# Designing a nanobody against a Vibrio phage recombinase

The target is a RecA/RadA family phage recombinase from Vibrio, or possibly one domain of it.

Target sequence: MKNIAEGQSLTLVATADVTQGKGFMYGKLFVVPSVSVKAGKSFTAEIKGAYVLDAADIKEGITPAYDGSAAYVIAAEGVLTTTASGNTKVGYFVKHFGEDVLLLTGA

The binder is a nanobody of 116 residues.

Starting sequence: QVQLVESGGGLVQPGGRLRLSCAASGFTDEILYEQWYRQSPGTERELVAAIFWFLGLTDYGDSVKGRFTISRDNAKTTVYLEMNSLKPEDTATYYCSAVTPIGPYWGRGTQVTVSS

The two are predicted to dock like this:
């Protein structure tokens, strides 16, 4: 996913290799790395913001309406879904200038 | 009852300025994203400005960037569109919209006419 609005970030230590723009669960917190680093290195973890999504960011076979509906992450896969049960709420699906966007709010 | 009411439209000469207001009332859900759209006859509506409620950040369409400014008041009950250096191509009906978790809401629109 690609950041399109200024948000909030933390500095964290990677417990596994992280890839820039690939969101994942850091403990109970969904984060988007601003850089790629190897395990054991510090990285900037974005925790709030707005992000243009591509197909790889969303669970295969899911088509969000992008109407303000809630976005959830499947922790094991690090991908977004519309299903609340068993998943962590991370924000909302919105349409922004024709783009499919995650509004990452952290809850 | 949820309402969005636009005001501030009118007739203005090229190079002029206007300030549109969008007053929100009756909302029980969090407003996520507020927008100004415009539509000229025979065209599809165009998103011209947006403000991310939670982040407080703004964005604009290329055709209005640098001329229009979206903002909100401290009580966050009114969203504004400050329009400067107006051009004939800015002539349109301007609509405000608020996106909430249960769907979008729309105002009825206000007419802006830029004519010499």

The target's site includes strand residues K48, A50, G68, Y92, V94, K95, H96 and L103, along with loop residues I4 to G7, D67, F97 and T105. Nothing here is measured: all structures and outcomes are computed predictions.

Numbering runs sequentially along each chain, without an antibody scheme. Mutations are always in the binder, and each variant is made from and compared with the reference, the best design so far.

## F52→W/L57→F/T100→K/P104→F

In CDR2, F52 rests against the target's A50 and H96, and L57 against its A5. In CDR3, T100 grazes the target's D67 and G68, and P104 grazes D67. Is this variant predicted to bind more weakly than the starting design, or more strongly?

Much more weakly, by prediction. It cannot be placed reliably on the target. All four side chains grow, so crowding is plausible, but no single mutation can be blamed.

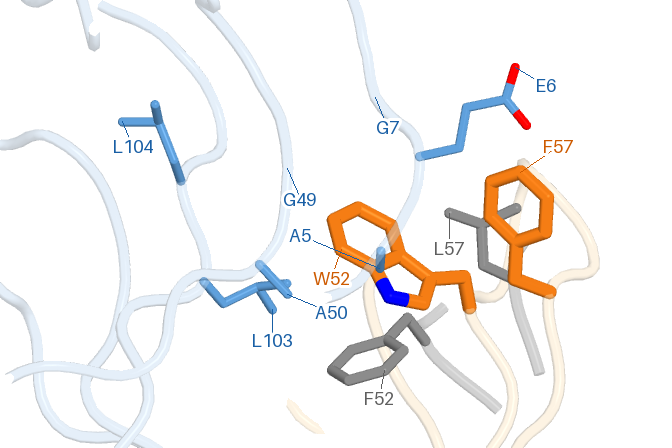
F52→W and L57→F near the target's A5, A50 and L103, with old side chains gray, new ones orange and target residues blue. Each close-up shows one of several predicted models, with close polar atoms joined by dashes; the description keeps to bonds found in a majority of the models.

## I31→F/L32→I/L55→F/I102→Q

L32 in CDR1 touches the target's G68, Y92 and L103, while L55 in CDR2 touches its G49 and L103. I31 (CDR1) and I102 (CDR3) have no lasting contacts. Should we expect a boost in binding?

Yes, a boost is predicted, and all four mutations enter the reference. I32 keeps the target's Y92 and L103, F55 lies along its E6, G7, K48 and G49, and F31 and Q102 make no lasting contact. Elsewhere, the binder's Y33, L47 and V99 gain contacts with the target's L103, H96 and G68, respectively. The interface may be settling more snugly, though the credit cannot be divided.

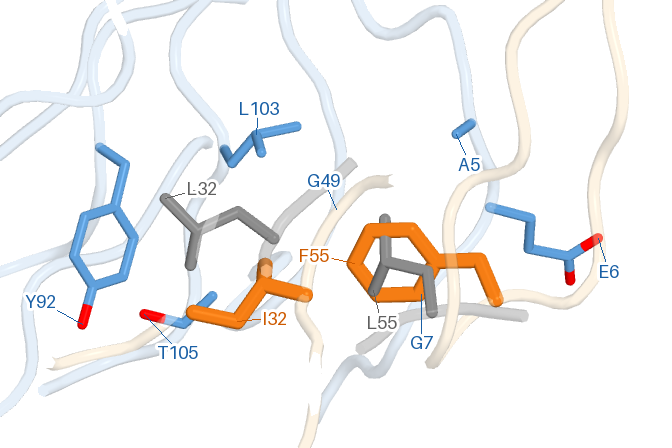
L55→F and L32→I with the target's E6, G7, G49, Y92 and L103.

## V99→I

V99 in CDR3 sits against the target's G68 and Y92. Does computed binding rise with isoleucine here?

No, predicted binding stays flat, and valine remains. I99 also reaches the target's V94, and the binder's F55 picks up the target's A5, but the binder's P104 loses the target's D67. The small gains and losses may cancel.

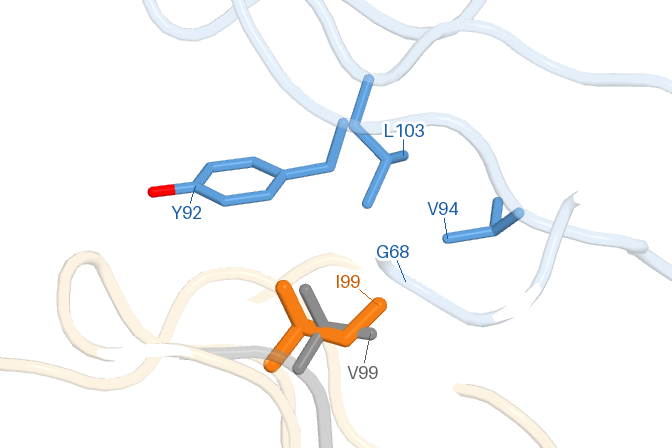
V99→I beside the target's G68, Y92, V94 and L103.

## L57→G

L57 in CDR2 leans on the target's A5. Is glycine predicted to make a better binder, a worse one or an equivalent one?

A better one, as modelled, and G57 joins the reference. It has no lasting contact with the target, so new packing does not explain the gain. Perhaps losing bulk or gaining backbone freedom helps CDR2 settle.

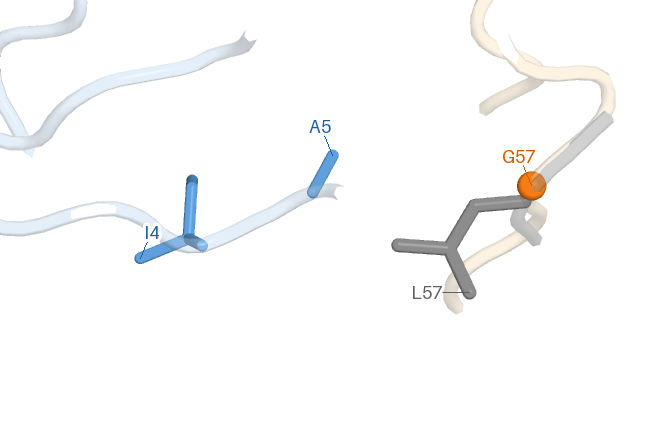
L57→G near the target's I4 and A5.

## E34→V

E34 in CDR1 makes no persistent contact with the target. Would valine be expected to weaken binding or strengthen it?

The prediction is stronger binding, and V34 is carried forward. It does not engage the target either, but the neighboring Q35 now hydrogen-bonds to the backbone of the target's K95. Valine favors strand geometry, so it may help by positioning its neighbors.

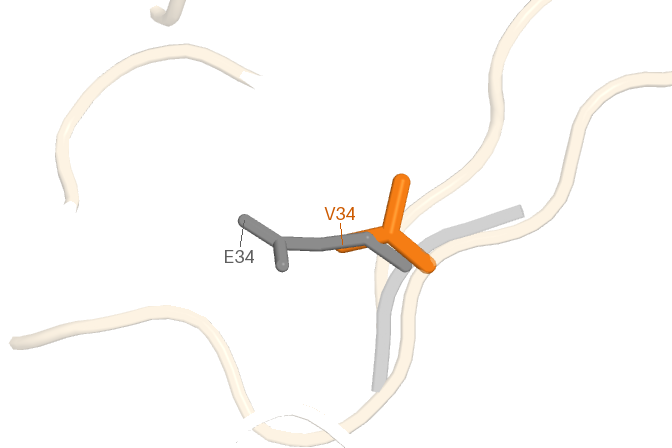
E34→V, with no target residue close enough to be drawn.

## Y33→G

Y33 in CDR1 lies against the target's V94, H96 and L103 and hydrogen-bonds to H96. Should we expect glycine to boost binding?

No, expect a steep decline, with no dependable bound arrangement. Glycine removes both the ring and the hydroxyl while loosening the backbone. Tyrosine probably suits this spot because it can cover nonpolar side chains and also partner a histidine.

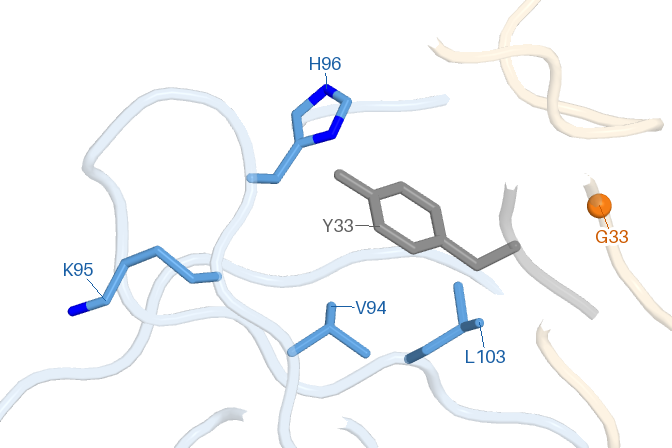
Y33→G facing the target's V94, K95, H96 and L103.

## F55→E

F55 in CDR2 touches the target's E6 and G7. Does predicted binding rise with glutamate in its place?

No, computed binding is about level, and the reference keeps F55. E55 still touches the target's E6, bringing like charges together. Meanwhile, the binder's F54 gains the target's G49, and V99 gains its L103. These contacts may offset the repulsion, and the ring at 55 appears dispensable.

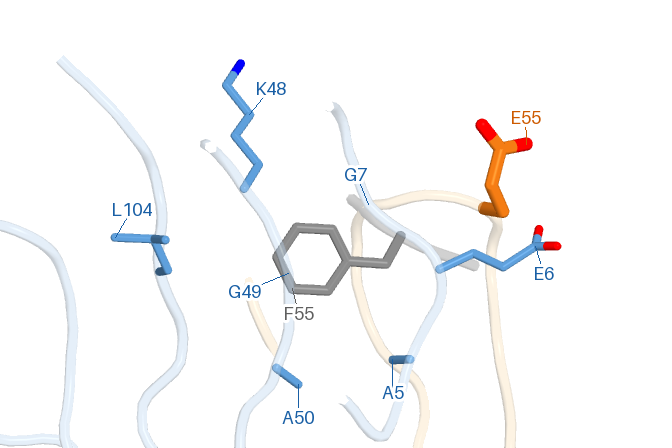
F55→E near the target's E6, G7, K48 and G49.

## F52→T

F52 in CDR2 now nestles among the target's A5, A50, H96 and L103. Is the threonine variant better, worse or equivalent?

Far worse, by prediction, and its position on the target becomes uncertain. A short, partly polar side chain probably cannot fill the largely nonpolar space that the ring occupies.

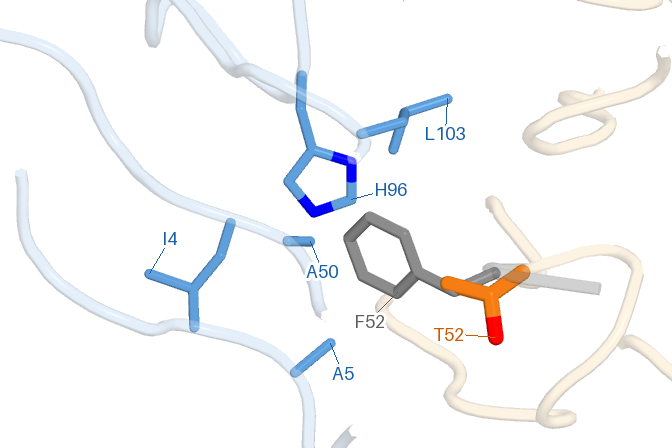
F52→T, laid onto the earlier design's pose, with the target's A5, A50, H96 and L103.

## Y33→P/Q35→E/F52→T/T100→I

Y33 and F52 both contact the target's H96 and L103, with Y33 also hydrogen-bonding to H96. Q35 in CDR1 bonds to the backbone of the target's K95, and T100 in CDR3 brushes its Y92. Would this variant be expected to bind more weakly or more strongly?

Far more weakly, as modelled, with no credible complex emerging. F52→T is already damaging alone, and proline removes the other ring. The effects of E35 and I100 cannot be read separately.

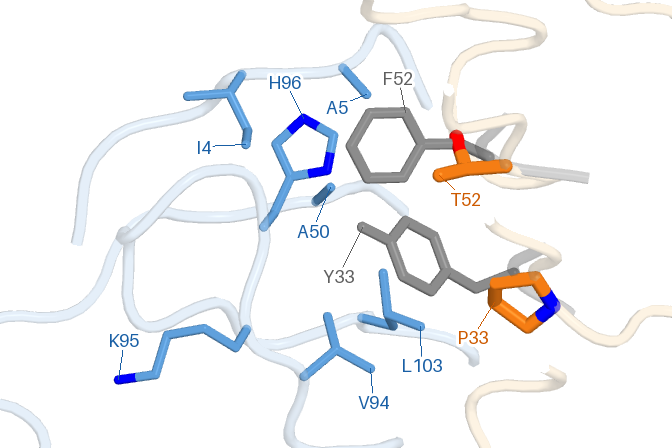
F52→T and Y33→P, laid onto the earlier design's pose, with the target's A50, V94, H96 and L103.

## F52→N

F52 again starts out against the target's A5, A50, H96 and L103. Should we expect a boost from asparagine?

No, expect a large decline. N52 only skims the target's L103, and the nanobody shifts. Its Y33 loses the target's L103 and the hydrogen bond to H96, and its Q35 loses the bond to the target's K95. New contacts, from the binder's I32 to the target's G68 and from F54 to the target's Y92 and L103, do not compensate. The ring at 52 seems to hold the wider interface in register.

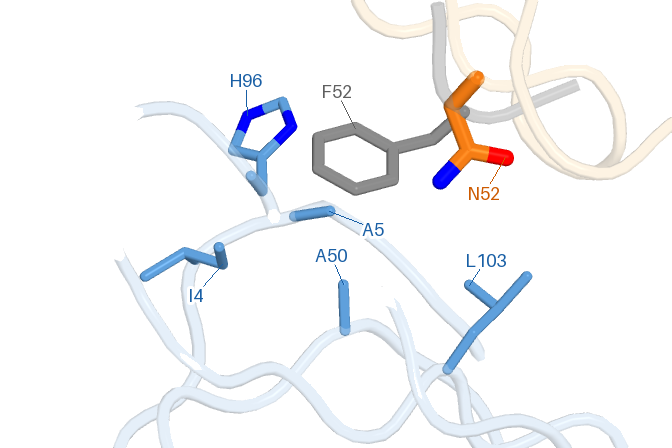
F52→N among the target's I4, A5, A50, H96 and L103.

## F54→L/F55→S

In CDR2, F54 has no stable contact, while F55 touches the target's E6 and G7. Does modelled binding rise after this pair of mutations?

Yes, predicted binding rises, and both enter the reference. L54 settles against the target's G7 and K48, and S55 stays beside its E6. Leucine can lie along the nonpolar stem of a lysine, and serine suits a polar neighbor, but neither mutation is tested alone.

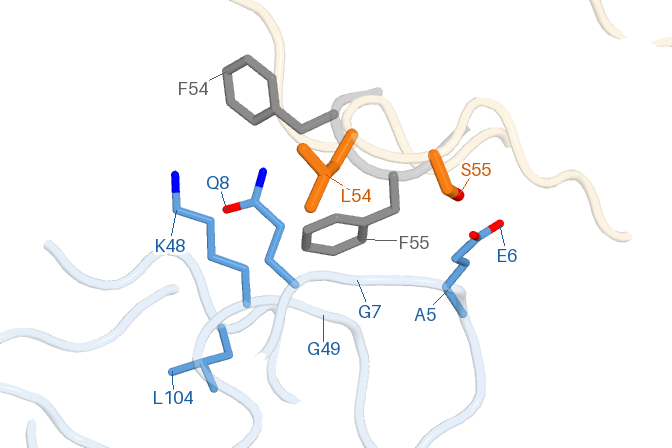
F55→S and F54→L with the target's E6, G7, Q8 and K48.

## P101→W

P101 in CDR3 makes only glancing contact with the target's K89 and Y92. Is tryptophan predicted to make the binder better, worse or equivalent?

Much worse, as modelled, with no trustworthy placement on the target. The large, rigid side chain probably does not fit, so light contact need not mean spare room.

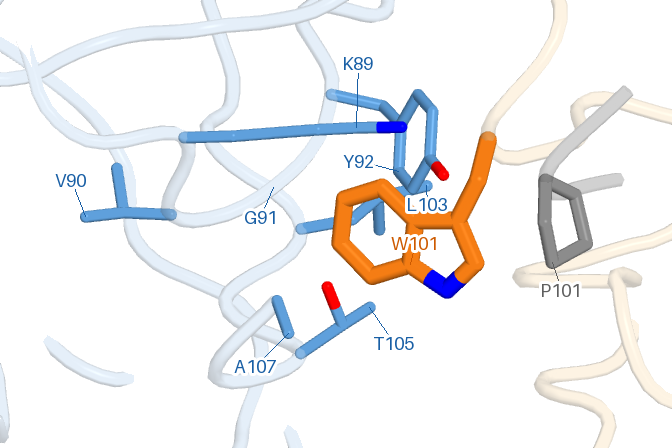
P101→W, laid onto the earlier design's pose, near the target's K89, Y92, L103 and T105.

## F52→I/D59→P

F52 now contacts the target's I4, A5, A50, H96 and L103. D59, also in CDR2, touches the target's H96 and F97 and hydrogen-bonds to H96. Is this variant predicted to bind more weakly or more strongly?

The prediction is far weaker binding, without a well-defined complex. Isoleucine lacks the broad ring, while proline cannot offer aspartate's hydrogen bond and may distort the backbone. Both could contribute.

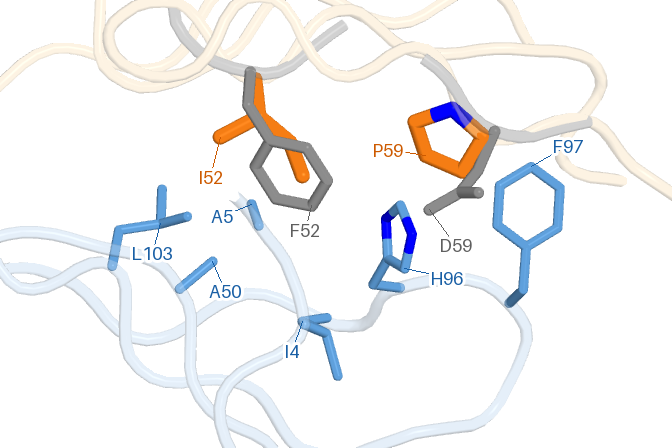
F52→I and D59→P, laid onto the earlier design's pose, with the target's A50, H96, F97 and L103.

## F52→I/P101→K

F52 spans the target's I4, A5, A50, H96 and L103, and P101 grazes its K89 and Y92. Should we expect this pairing to boost binding?

No, expect a decline. I52 keeps the target's A5, A50 and H96 but loses I4 and L103. K101 makes the same faint contacts as proline, and the binder's A50 gains the target's F97. Incomplete filling at 52 is a plausible cause, though lysine may contribute. The milder decline here also suggests that D59→P adds to the damage in the previous variant.

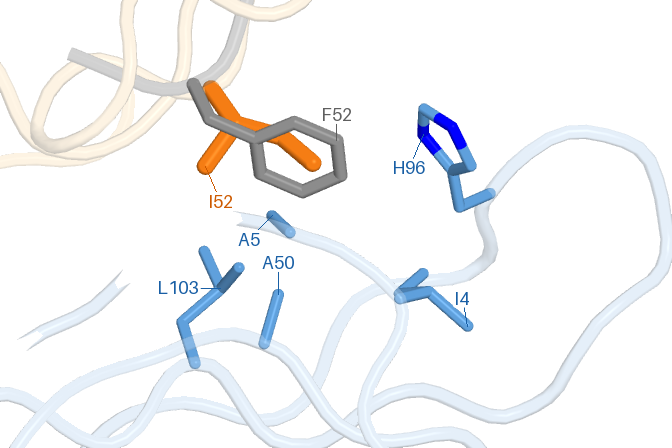
F52→I among the target's I4, A5, A50, H96 and L103.

## I32→D/S55→A

I32 in CDR1 rests on the target's Y92, L103 and T105, and S55 in CDR2 on its E6. Does predicted binding rise with these mutations?

No, computed binding falls sharply. D32 retains only the target's T105, while A55 still touches its E6. Aspartate is the likelier cause, since a charge is poorly suited to the nonpolar surface of the target's Y92 and L103, although the mutations are not separated.

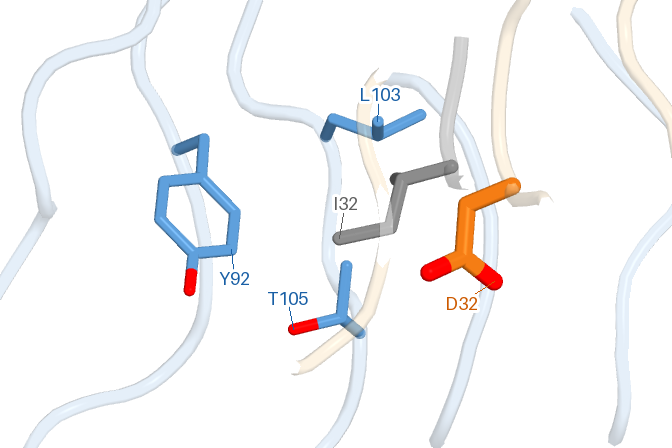
I32→D facing the target's Y92, L103 and T105.

## Y33→L/A50→H/S55→Y/P104→H

Y33 covers the target's V94, H96 and L103 and bonds to H96. In CDR2, the binder's A50 brushes the target's H96 and F97, and S55 touches its E6. P104 in CDR3 grazes the target's D67 and G68. Is this variant better, worse or equivalent?

Far worse, by prediction, and no convincing bound structure forms. Leucine cannot make tyrosine's hydrogen bond, which may be enough to explain it, but the bulkier residues elsewhere could also interfere.

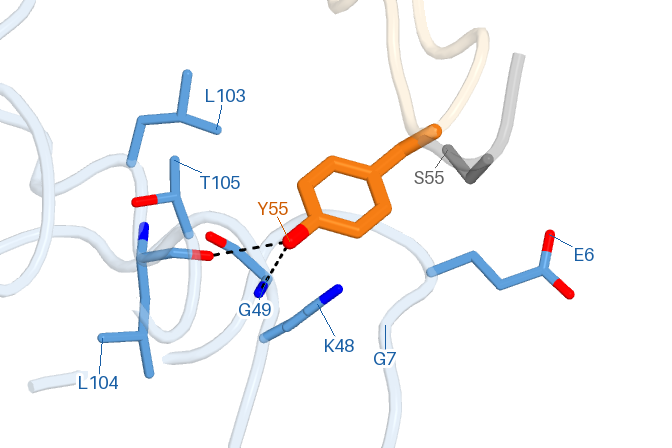
S55→Y near the target's E6, G7, K48 and L103.

## I32→M/L54→T

I32 touches the target's Y92, L103 and T105, and L54 touches its G7 and K48. Would this variant be expected to bind more weakly or more strongly?

More weakly, by prediction. M32 keeps the target's Y92 and T105 but loses L103, and T54 no longer holds any contact. Either loss could matter, suggesting that shape and reach count as well as nonpolar character.

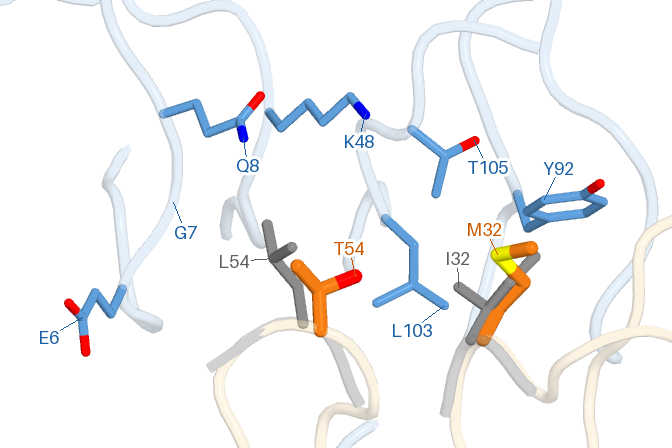
I32→M and L54→T with the target's G7, K48, Y92, L103 and T105.

## V99→I in the L54, S55 background

V99 in CDR3 now meets the target's G68, Y92 and L103. Should we expect isoleucine to boost binding in this setting?

No, expect essentially no change, so valine stays. I99 preserves those contacts and again adds the target's V94. Either branched side chain seems to cover this patch adequately.

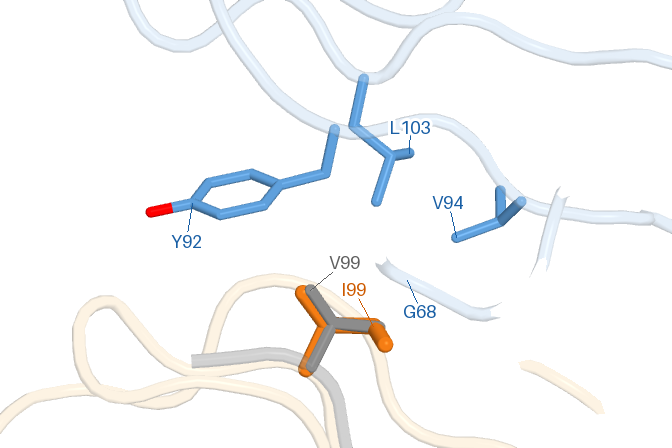
V99→I against the target's G68, Y92, V94 and L103.

## P101→T

P101 in CDR3 lightly brushes the target's K89 and Y92. Does computed binding rise with threonine?

No, modelled binding stays flat, and proline is retained. T101 forms a hydrogen bond with the target's Y92 through the backbone. Its benefit may be offset by the loss of proline's rigidity.

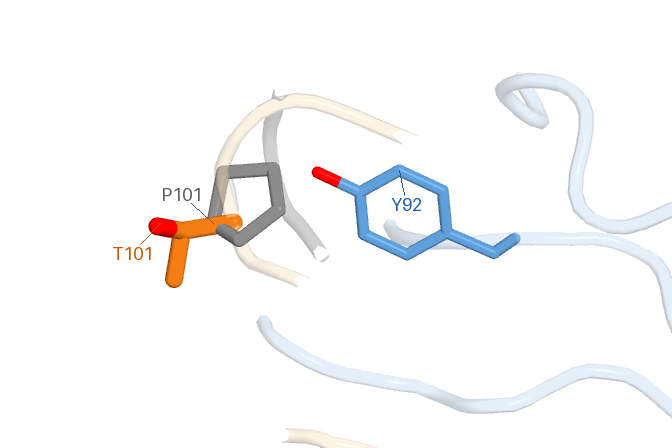
P101→T beside the target's Y92.

## The best design and what the target favors

The best design carries I31→F/L32→I/E34→V/F54→L/L55→S/L57→G/I102→Q. It is predicted to bind far better than the start, with a confidently modelled interface.

Final sequence: QVQLVESGGGLVQPGGRLRLSCAASGFTDEFIYVQWYRQSPGTERELVAAIFWLSGGTDYGDSVKGRFTISRDNAKTTVYLEMNSLKPEDTATYYCSAVTPQGPYWGRGTQVTVSS

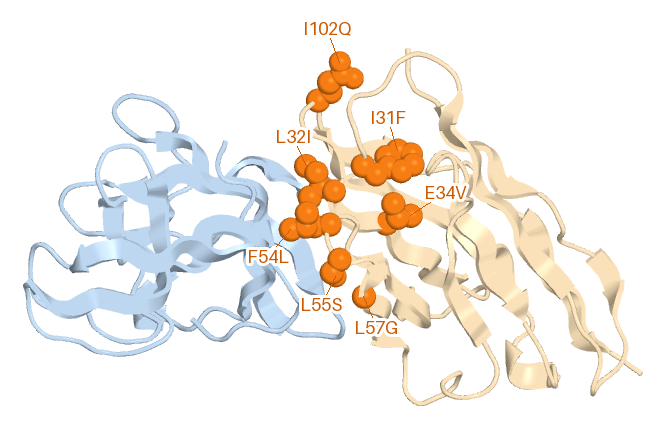
The whole final complex, with the target pale blue, the binder pale orange and side chains that differ from the start as orange spheres.

The predictions favor two aromatic anchors around the target's H96 and L103: phenylalanine at binder position 52 to fill the nonpolar space, and tyrosine at 33 to cover V94 and hydrogen-bond to H96. The binder's D59 also bonds to that histidine and, with framework L47, meets the target's F97.

Around this core, the favored designs have branched nonpolar side chains: isoleucine at 32, valine or isoleucine at 99 and leucine at 54, although 32 and 54 are only tested in combinations. Position 55 is more permissive, with serine in the best design. Glycine at 57 and valine at 34 each improve predicted binding without lasting contacts of their own.

The predictions argue against shrinking either aromatic anchor or placing tryptophan at 101 and, less directly, against a charge at 32 or proline at 59. They reward keeping the core intact and adjusting the residues around it.